The site on this bacterial cupin poses a mixed chemical problem. Charged side chains lie among aromatic and aliphatic ones, across both strands and loops, so an antibody Fv must cover nonpolar surface while satisfying the polar groups around it.

Target sequence: MSTKLDKKTSDLAAERKIASHKILLENDEMIVTHWVFKPGEQTGWHLHEMDYMPIQLSEGKLMFEFPDGSTNEIDYVPRTASIIKAPLEHNAINTSNMDVIALEIEFKK

Starting Fv: VH: DVQLQESGPGLVKPSQSLSLTCSVTGYSSASNYVWSWIRQFPGNKLEWMGYILLSGRTTFNPSLKSRFSITRDTSKNQFFLKLNSVTTEDTATYYCTRMYGPSYYLDFWGQGTSVTVSS VL: DIQLTQTTSSLSASLGDRVTISCRASQDVGDVLNWYQQKPDGTVKLLIYYADRLKSGVPSRFTASGSGRDYSLAISNLEQEDIATYFCQQTHYYPHTFGGGTKLEIK

The predicted pose of the binder on its target:
Amino acid sequence: MSTKLDKKTSDLAAERKIASHKILLENDEMIVTHWVFKPGEQTGWHLHEMDYMPIQLSEGKLMFEFPDGSTNEIDYVPRTASIIKAPLEHNAINTSNMDVIALEIEFKK
Amino acid sequence: DVQLQESGPGLVKPSQSLSLTCSVTGYSSASNYVWSWIRQFPGNKLEWMGYILLSGRTTFNPSLKSRFSITRDTSKNQFFLKLNSVTTEDTATYYCTRMYGPSYYLDFWGQGTSVTVSS
Amino acid sequence: DIQLTQTTSSLSASLGDRVTISCRASQDVGDVLNWYQQKPDGTVKLLIYYADRLKSGVPSRFTASGSGRDYSLAISNLEQEDIATYFCQQTHYYPHTFGGGTKLEIK
């Protein structure tokens, strides 16, 4: 593929599929969402308005893109958890050849 | 409660630019939300136009090509649409909305403003 | 682009009835399917998100179900205020798209 197509692919990120996700639990304190990223799927550019805890359920990798153009690639190790502070604007993309599965717990307070 | 209100001209001539303002009130911080524009054509068809994030990054419906932009003024709690080179096919009611996270559902809507493109 | 088909463009019902509005996607949309109500005056509000989750403040007589390509919205015990046009929306694919709407009238 040409360099022009690669730039057009980035401009056409709107055609990339958004990963499957489903709210498992929502109450006054939190939202728990289950994500399944098939290879090449993304969250889409979005804003986390709440602090949250991603929990890695599979192997694979996600590449995170940030507004300043930087990226961070995370190798998924099952049962790994972290806390991330809001606000955070990014896109996450499954750059591996396998399904990536995560829980996302958002804290309303 | 968050409230949104669209404002701008109701009539625009073909080949000119359409500019609309969305004013946001009743919120804890407008700068922490994701804002979008939706339009509704005669005959009720709804079209997602695009959204703007905290950083100013935008994502647009490809159908609008390069004619469309969204900007914002966080000091005034406003965001804006600009649509260049309009035709009669851009006649619609325009809504500003708040879009929530990666699921992109639209939980606050403005009242809508009718725009006619006509000579 | 993903097409959402609401095959019934208009339906009439009586107060107290139960109605069901269908939405079929041209492809599997992964339950990322929302429902909106547009009143005759043009005001719009979210009813249902993620296929079956009721938005806070929406009466419990609104329910929804579906998966894959097939989704539905049900309204029980119809009230006068339910006169509106109902739209489904998918956000699984870009561009986000809406169904053509189903107009509900009370006879």

The prefixes H: and L: mark the Fv's heavy and light chains, and unprefixed residues belong to the target. Numbering is sequential along each chain. Each mutant is built on, and compared with, the working design, meaning the best so far. All structures and shifts in binding described here come from computation, not experiment.

## H:T58I

H:T58, in CDR-H2, has no steady contact with the target. Isoleucine here is predicted to stabilize the complex and is kept. Its backbone hydrogen-bonds to that of D11, perhaps because isoleucine favors an extended conformation suited to such pairing. Elsewhere, H:N32 meets P87 and H:Y100 meets M50, while the salt bridge from L:D31 to K22 is lost.

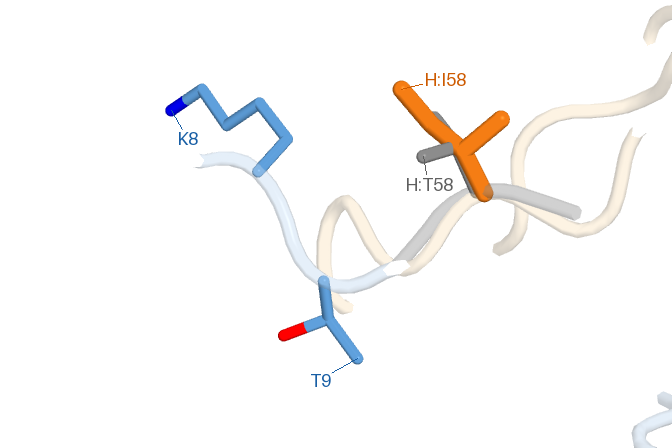
H:T58I near K8 and T9, with the old side chain in gray, the new in orange and target residues in blue. Here and below, any dashes link polar atoms that lie close in one sampled model; some don't hold up in repeat predictions, and the text doesn't count them.

## L:Y94F

L:Y94, in CDR-L3, rests against I18. Removing its hydroxyl is predicted to stabilize the complex, and the mutant becomes the working design. Phenylalanine contacts A13, R16 and I18 and forms a backbone hydrogen bond with R16; the K22 salt bridge also returns. The less polar ring probably settles more easily against this loop.

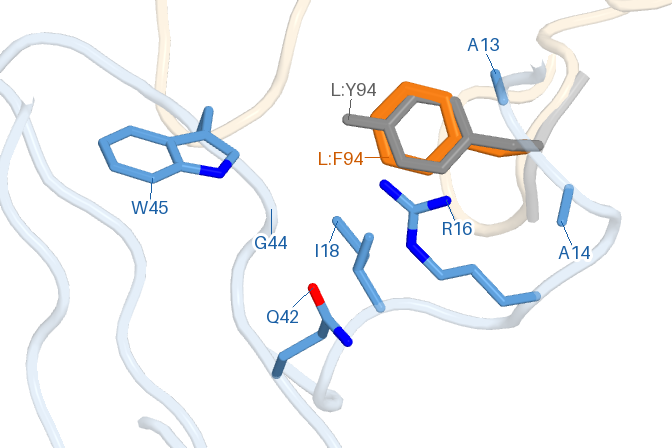
L:Y94F among A13, R16, I18 and W45.

## L:Y50D

In CDR-L2, L:Y50 hydrogen-bonds to H21 and lies against both H21 and I23. With aspartate, the prediction is a less stable complex, so tyrosine stays. Only the I23 contact survives, and L:D31 loses its bridge to K22. The carboxylate apparently gains nothing in this model to offset the missing ring.

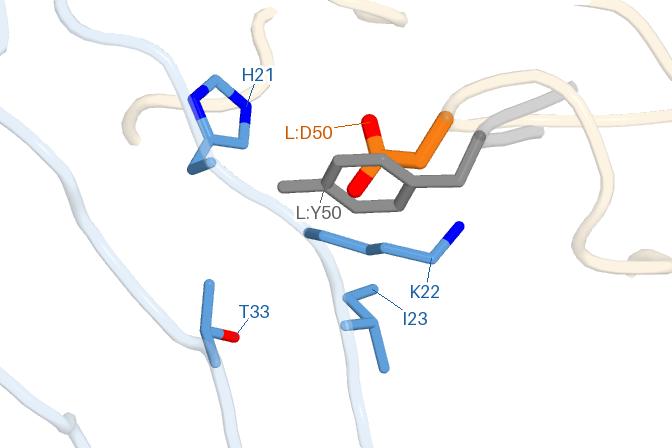
L:Y50D beside H21, K22 and I23.

## H:Y104H

H:Y104, in CDR-H3, contacts I18 and hydrogen-bonds to the T43 backbone. Histidine is predicted to destabilize the complex severely and is rejected. It merely grazes W45, and L:H92 loses its backbone bond with I18. The smaller ring probably cannot span the distance that tyrosine covers.

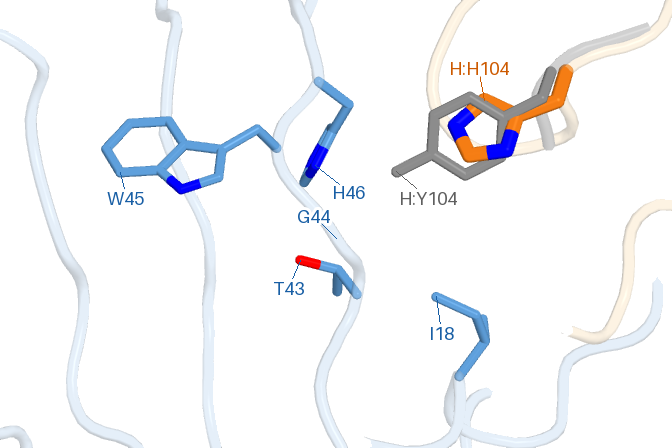
H:Y104H with I18, T43, W45 and H46.

## L:H92Q

L:H92, in CDR-L3, touches K17 and S20 and pairs with I18 backbone to backbone. The change to glutamine is predicted to stabilize the complex and is carried forward. S20 contact is lost, but a second hydrogen bond to the I18 backbone appears, plausibly through the flexible amide. Further contacts form with K8, D11 and E15.

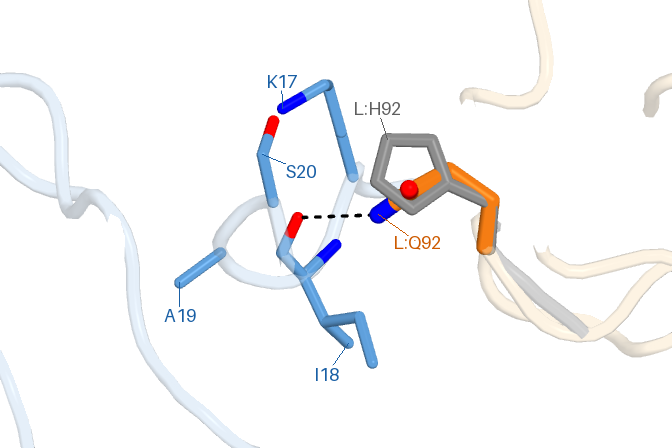
L:H92Q alongside K17, I18 and S20.

## H:S103T

H:S103, in CDR-H3, only brushes H21. Threonine leaves predicted stability essentially unchanged and is not adopted. It does pack against H21, presumably through its extra methyl group, but that seems too little to matter.

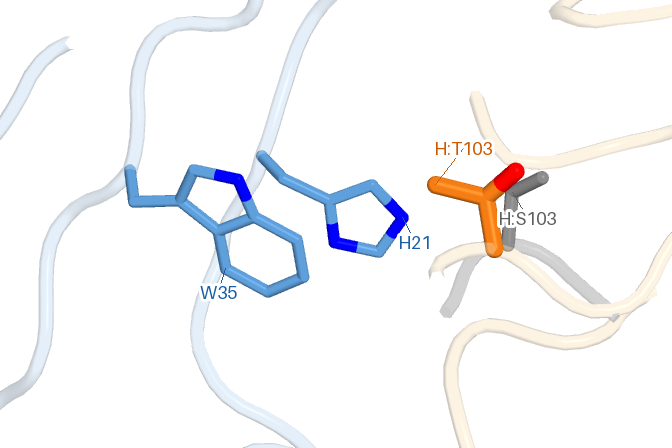
H:S103T near H21 and W35.

## L:F94W

L:F94 contacts A13, R16 and I18 and holds a backbone bond with R16. A large predicted destabilization follows its replacement by tryptophan, so phenylalanine remains. The indole touches A13, I18 and G44 but gives up R16, and heavy-chain contacts with K8, D11 and L12 disappear. Its bulk may displace this whole stretch of the target.

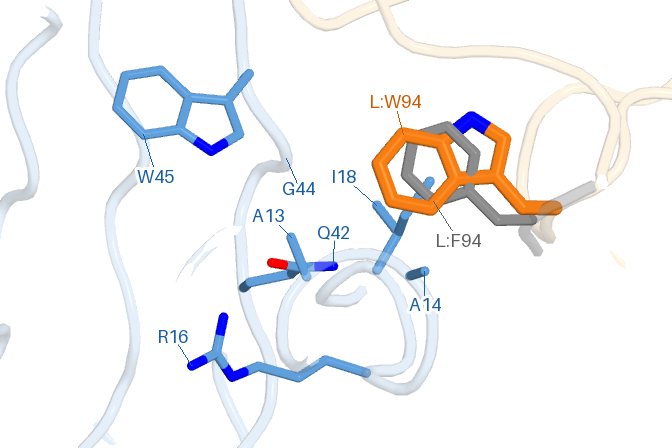
L:F94W among A13, R16, I18 and G44.

## L:Y50D with L:Q92 present

L:Y50 still hydrogen-bonds to H21 and contacts H21 and I23. This time aspartate is predicted to stabilize the complex, and it enters the working design. It lies against K22 and I23 and hydrogen-bonds with both, while L:R53 gains a bond to the L24 backbone. The two backgrounds differ only by L:H92Q, which may shift the fit enough for aspartate to engage this strand, although the contacts do not show how.

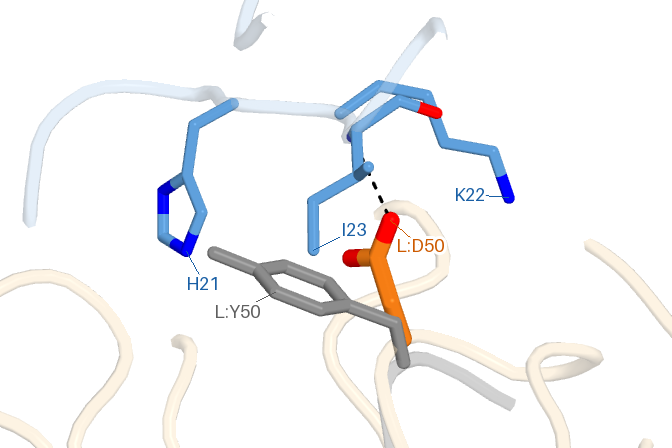
L:Y50D with H21, K22 and I23.

## H:N32W/L:Y49R

H:N32, in CDR-H1, touches P87; the framework residue L:Y49 contacts I23 and hydrogen-bonds to E26. Together the changes are predicted to destabilize the complex sharply, and both are dropped. Tryptophan covers A86 and P87, and arginine forms a salt bridge with E26 but leaves I23. Heavy-chain contacts with K8 and D11 are also lost. Neither change can be blamed individually.

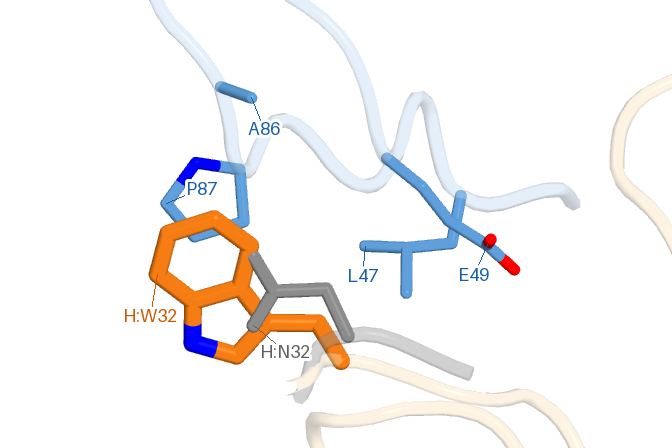
H:N32W near L47, E49, A86 and P87.

## H:V34T/H:S103T

H:V34, in CDR-H1, lies against L47, while H:S103 makes only glancing contact with H21. The pair is predicted to stabilize the complex, and both are retained. H:T34 scarcely reaches L47 or E49, whereas H:T103 packs against H21 and W35. H:Y100 moves from M50 to E106, and H:R98 loses its salt bridge with E49. Since H:S103T alone was neutral on an earlier background, the benefit may involve H:V34T or a joint rearrangement of CDR-H3.

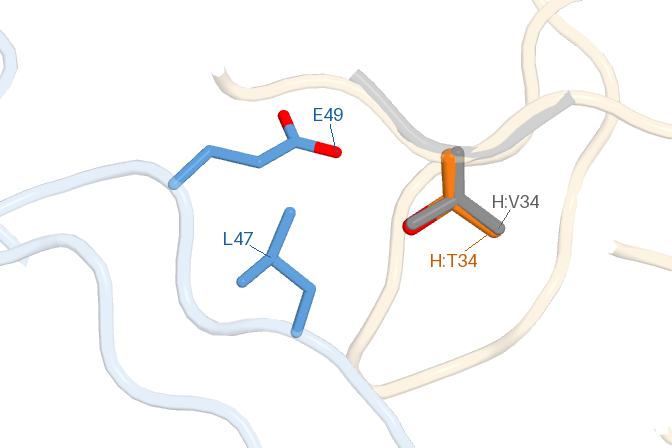
H:V34T beside L47 and E49.

## H:N32M

H:N32 now only skims L47, E49 and P87. Methionine is predicted neither to stabilize nor to destabilize the complex appreciably, so asparagine stays. The longer side chain settles on P87, a contact that appears to be worth little.

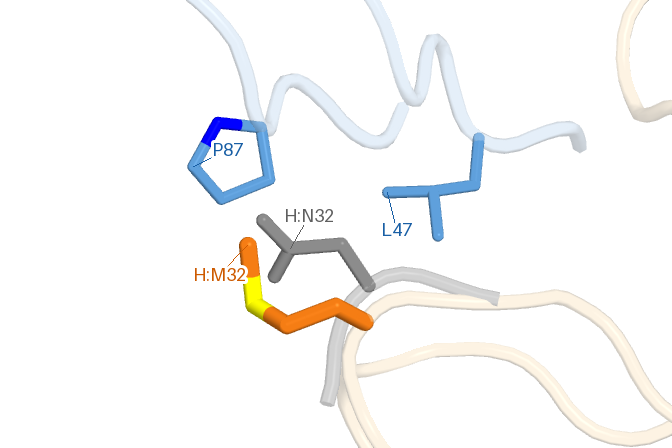
H:N32M near L47 and P87.

## L:Y93N

L:Y93, in CDR-L3, lies against R16 and K17. The asparagine mutant is predicted to be far less stable as a complex and is discarded. The short amide hardly reaches K17 or I18, and H:I58 loses its hold on T9, S10 and D11. A broad ring probably suits the long arginine and lysine side chains and may help position the preceding segment.

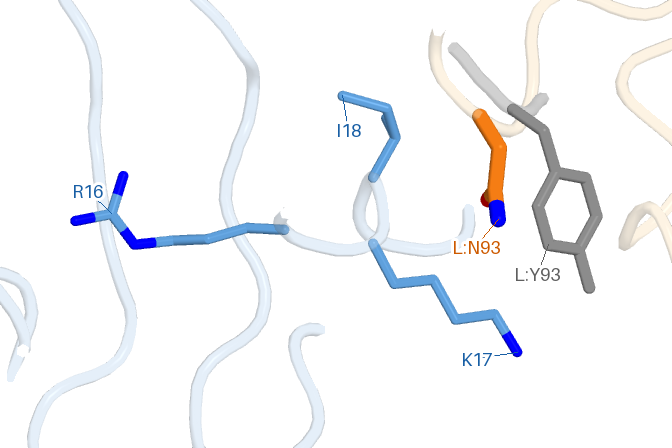
L:Y93N with R16, K17 and I18.

## L:F94I

L:F94 packs against A13, R16 and I18, with a backbone bond to R16. Isoleucine is predicted to destabilize the complex and is not kept. The backbone bond persists, but all three packing contacts go, as do heavy-chain contacts with D11 and L12. Hydrophobicity alone seems insufficient here.

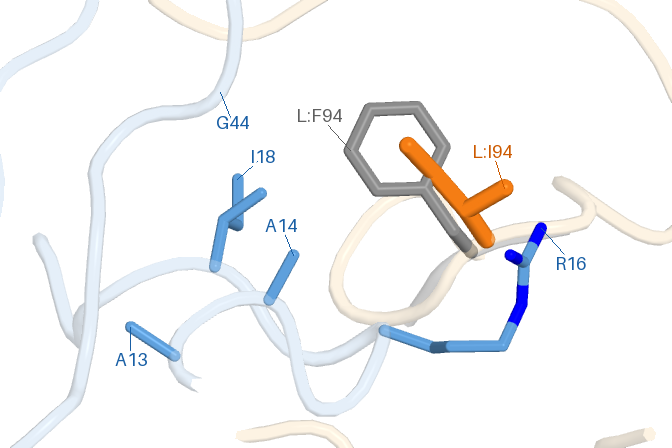
L:F94I among A13, R16 and I18.

## H:Y51E

H:Y51, in CDR-H2, hydrogen-bonds to the W45 backbone. Predicted stability falls with glutamate, leaving tyrosine in place. The new side chain barely reaches W45, although H:Y104 picks up a bond to that backbone. Glutamate is shorter and cannot donate a hydrogen bond when ionized, which may explain the loss.

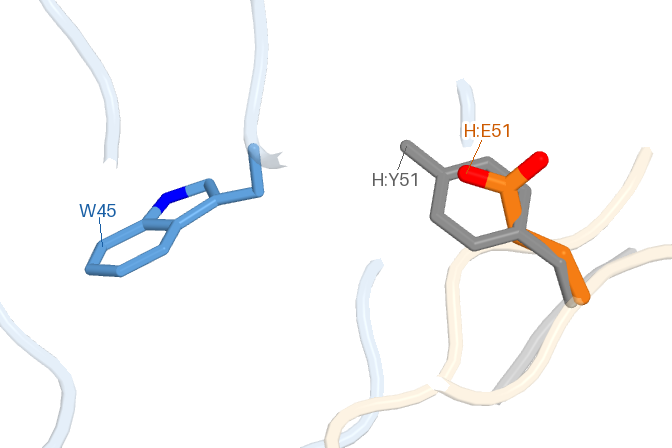
H:Y51E next to W45.

## L:F94L

Leucine next replaces the L:F94 ring that contacts A13, R16 and I18. This change is predicted to destabilize the complex and is set aside. As with isoleucine, only the backbone bond with R16 remains. Taken together, the variants suggest a space that needs a flat ring but accommodates tyrosine less well and tryptophan poorly.

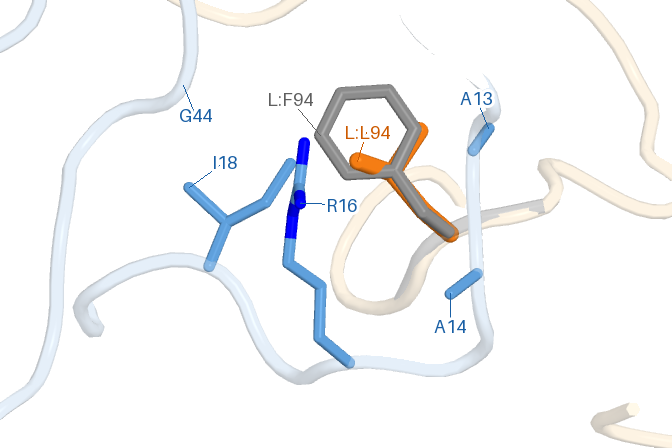
L:F94L among A13, R16 and I18.

## H:Y104L

H:Y104 now contacts H46 as well as I18 and retains its bond to the T43 backbone. Destabilization is predicted for leucine, so tyrosine is retained. Leucine only brushes I18, and the restored salt bridge from H:R98 to E49 does not compensate. Like histidine, it probably lacks the combination of reach and a terminal hydroxyl.

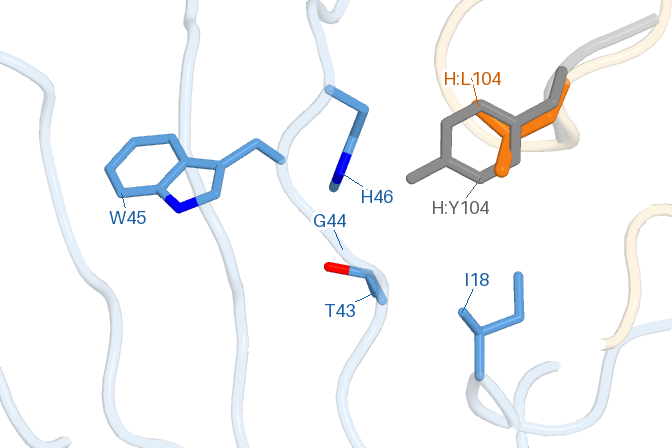
H:Y104L with I18, T43 and H46.

## L:P95K

L:P95, in CDR-L3, rests on E15. Lysine is predicted to destabilize the complex and is rejected. It forms no salt bridge with E15 and only grazes A14. L:F94 gains contacts with Q42 and G44, while heavy-chain contacts with D11 and L12 lapse, suggesting that proline's rigidity helps set the loop's shape.

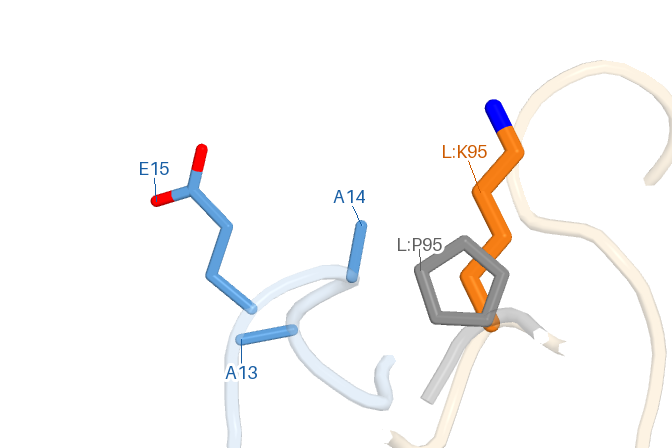
L:P95K near A13, A14 and E15.

## H:G101L

H:G101, in CDR-H3, lies at the edge of contact with H46, L47 and E49. Adding a leucine side chain is predicted to destabilize the complex greatly, and glycine stays. Leucine packs against H46, but H:I58 loses its backbone bonds with T9 and D11, and H:W48 leaves A13. The added bulk, or the loss of glycine's flexibility, may shift how the heavy chain sits.

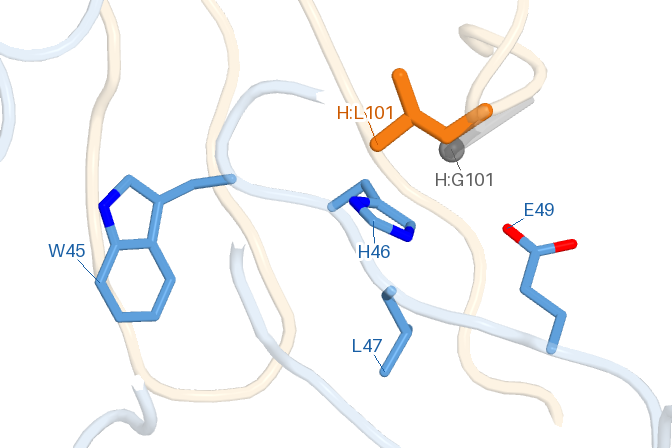
H:G101L beside H46, L47 and E49.

## The resulting design and the site's preferences

The best design overall carries H:V34T/H:T58I/H:S103T and L:Y50D/L:H92Q/L:Y94F. It is predicted to form a far more stable complex than the starting Fv, with a confidently modelled interface.

Final Fv: VH: DVQLQESGPGLVKPSQSLSLTCSVTGYSSASNYTWSWIRQFPGNKLEWMGYILLSGRITFNPSLKSRFSITRDTSKNQFFLKLNSVTTEDTATYYCTRMYGPTYYLDFWGQGTSVTVSS VL: DIQLTQTTSSLSASLGDRVTISCRASQDVGDVLNWYQQKPDGTVKLLIYDADRLKSGVPSRFTASGSGRDYSLAISNLEQEDIATYFCQQTQYFPHTFGGGTKLEIK

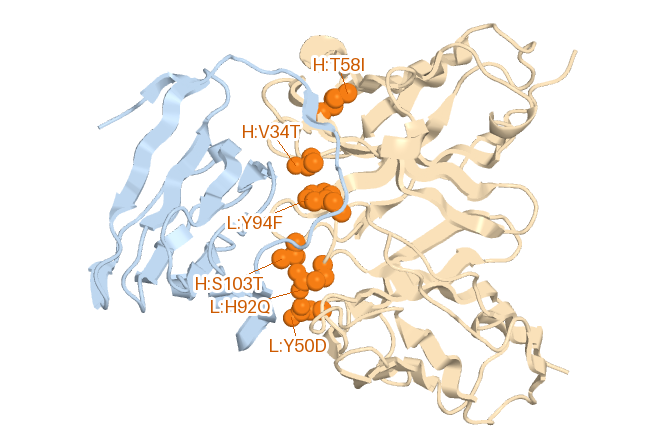
The final complex, with the target in pale blue, the Fv in pale orange and side chains that differ from the start as orange spheres.

The predictions favor a binder that follows the target's backbone from K8 to I18. H:I58 and H:F60 pair with its first part, and L:F94 and L:Q92 with R16 and I18. Along this stretch the preferred side chains are isoleucine at H:58, an amide at L:92, a broad ring at L:93, a plain phenyl ring at L:94 and proline at L:95.

Around T43 and W45, the models favor tyrosines at H:104 and H:51, long enough to hydrogen-bond to the target backbone, with glycine kept at H:101. Aspartate at L:50 suits K22 and I23, but only in the background containing L:Q92, and threonines at H:34 and H:103 are favored as a pair. H:L53, H:L54 and H:S55 contact E89 in both the starting and final models, though their importance is untested.

The predictions argue against shrinking the aromatics at H:51, H:104, L:93 and L:94, and against adding bulk at L:94 or H:101. A new local contact is a poor guide by itself: extra packing on P87 brings no predicted gain, and several destabilizing mutants add contacts while loosening the heavy chain's hold on K8 to A13.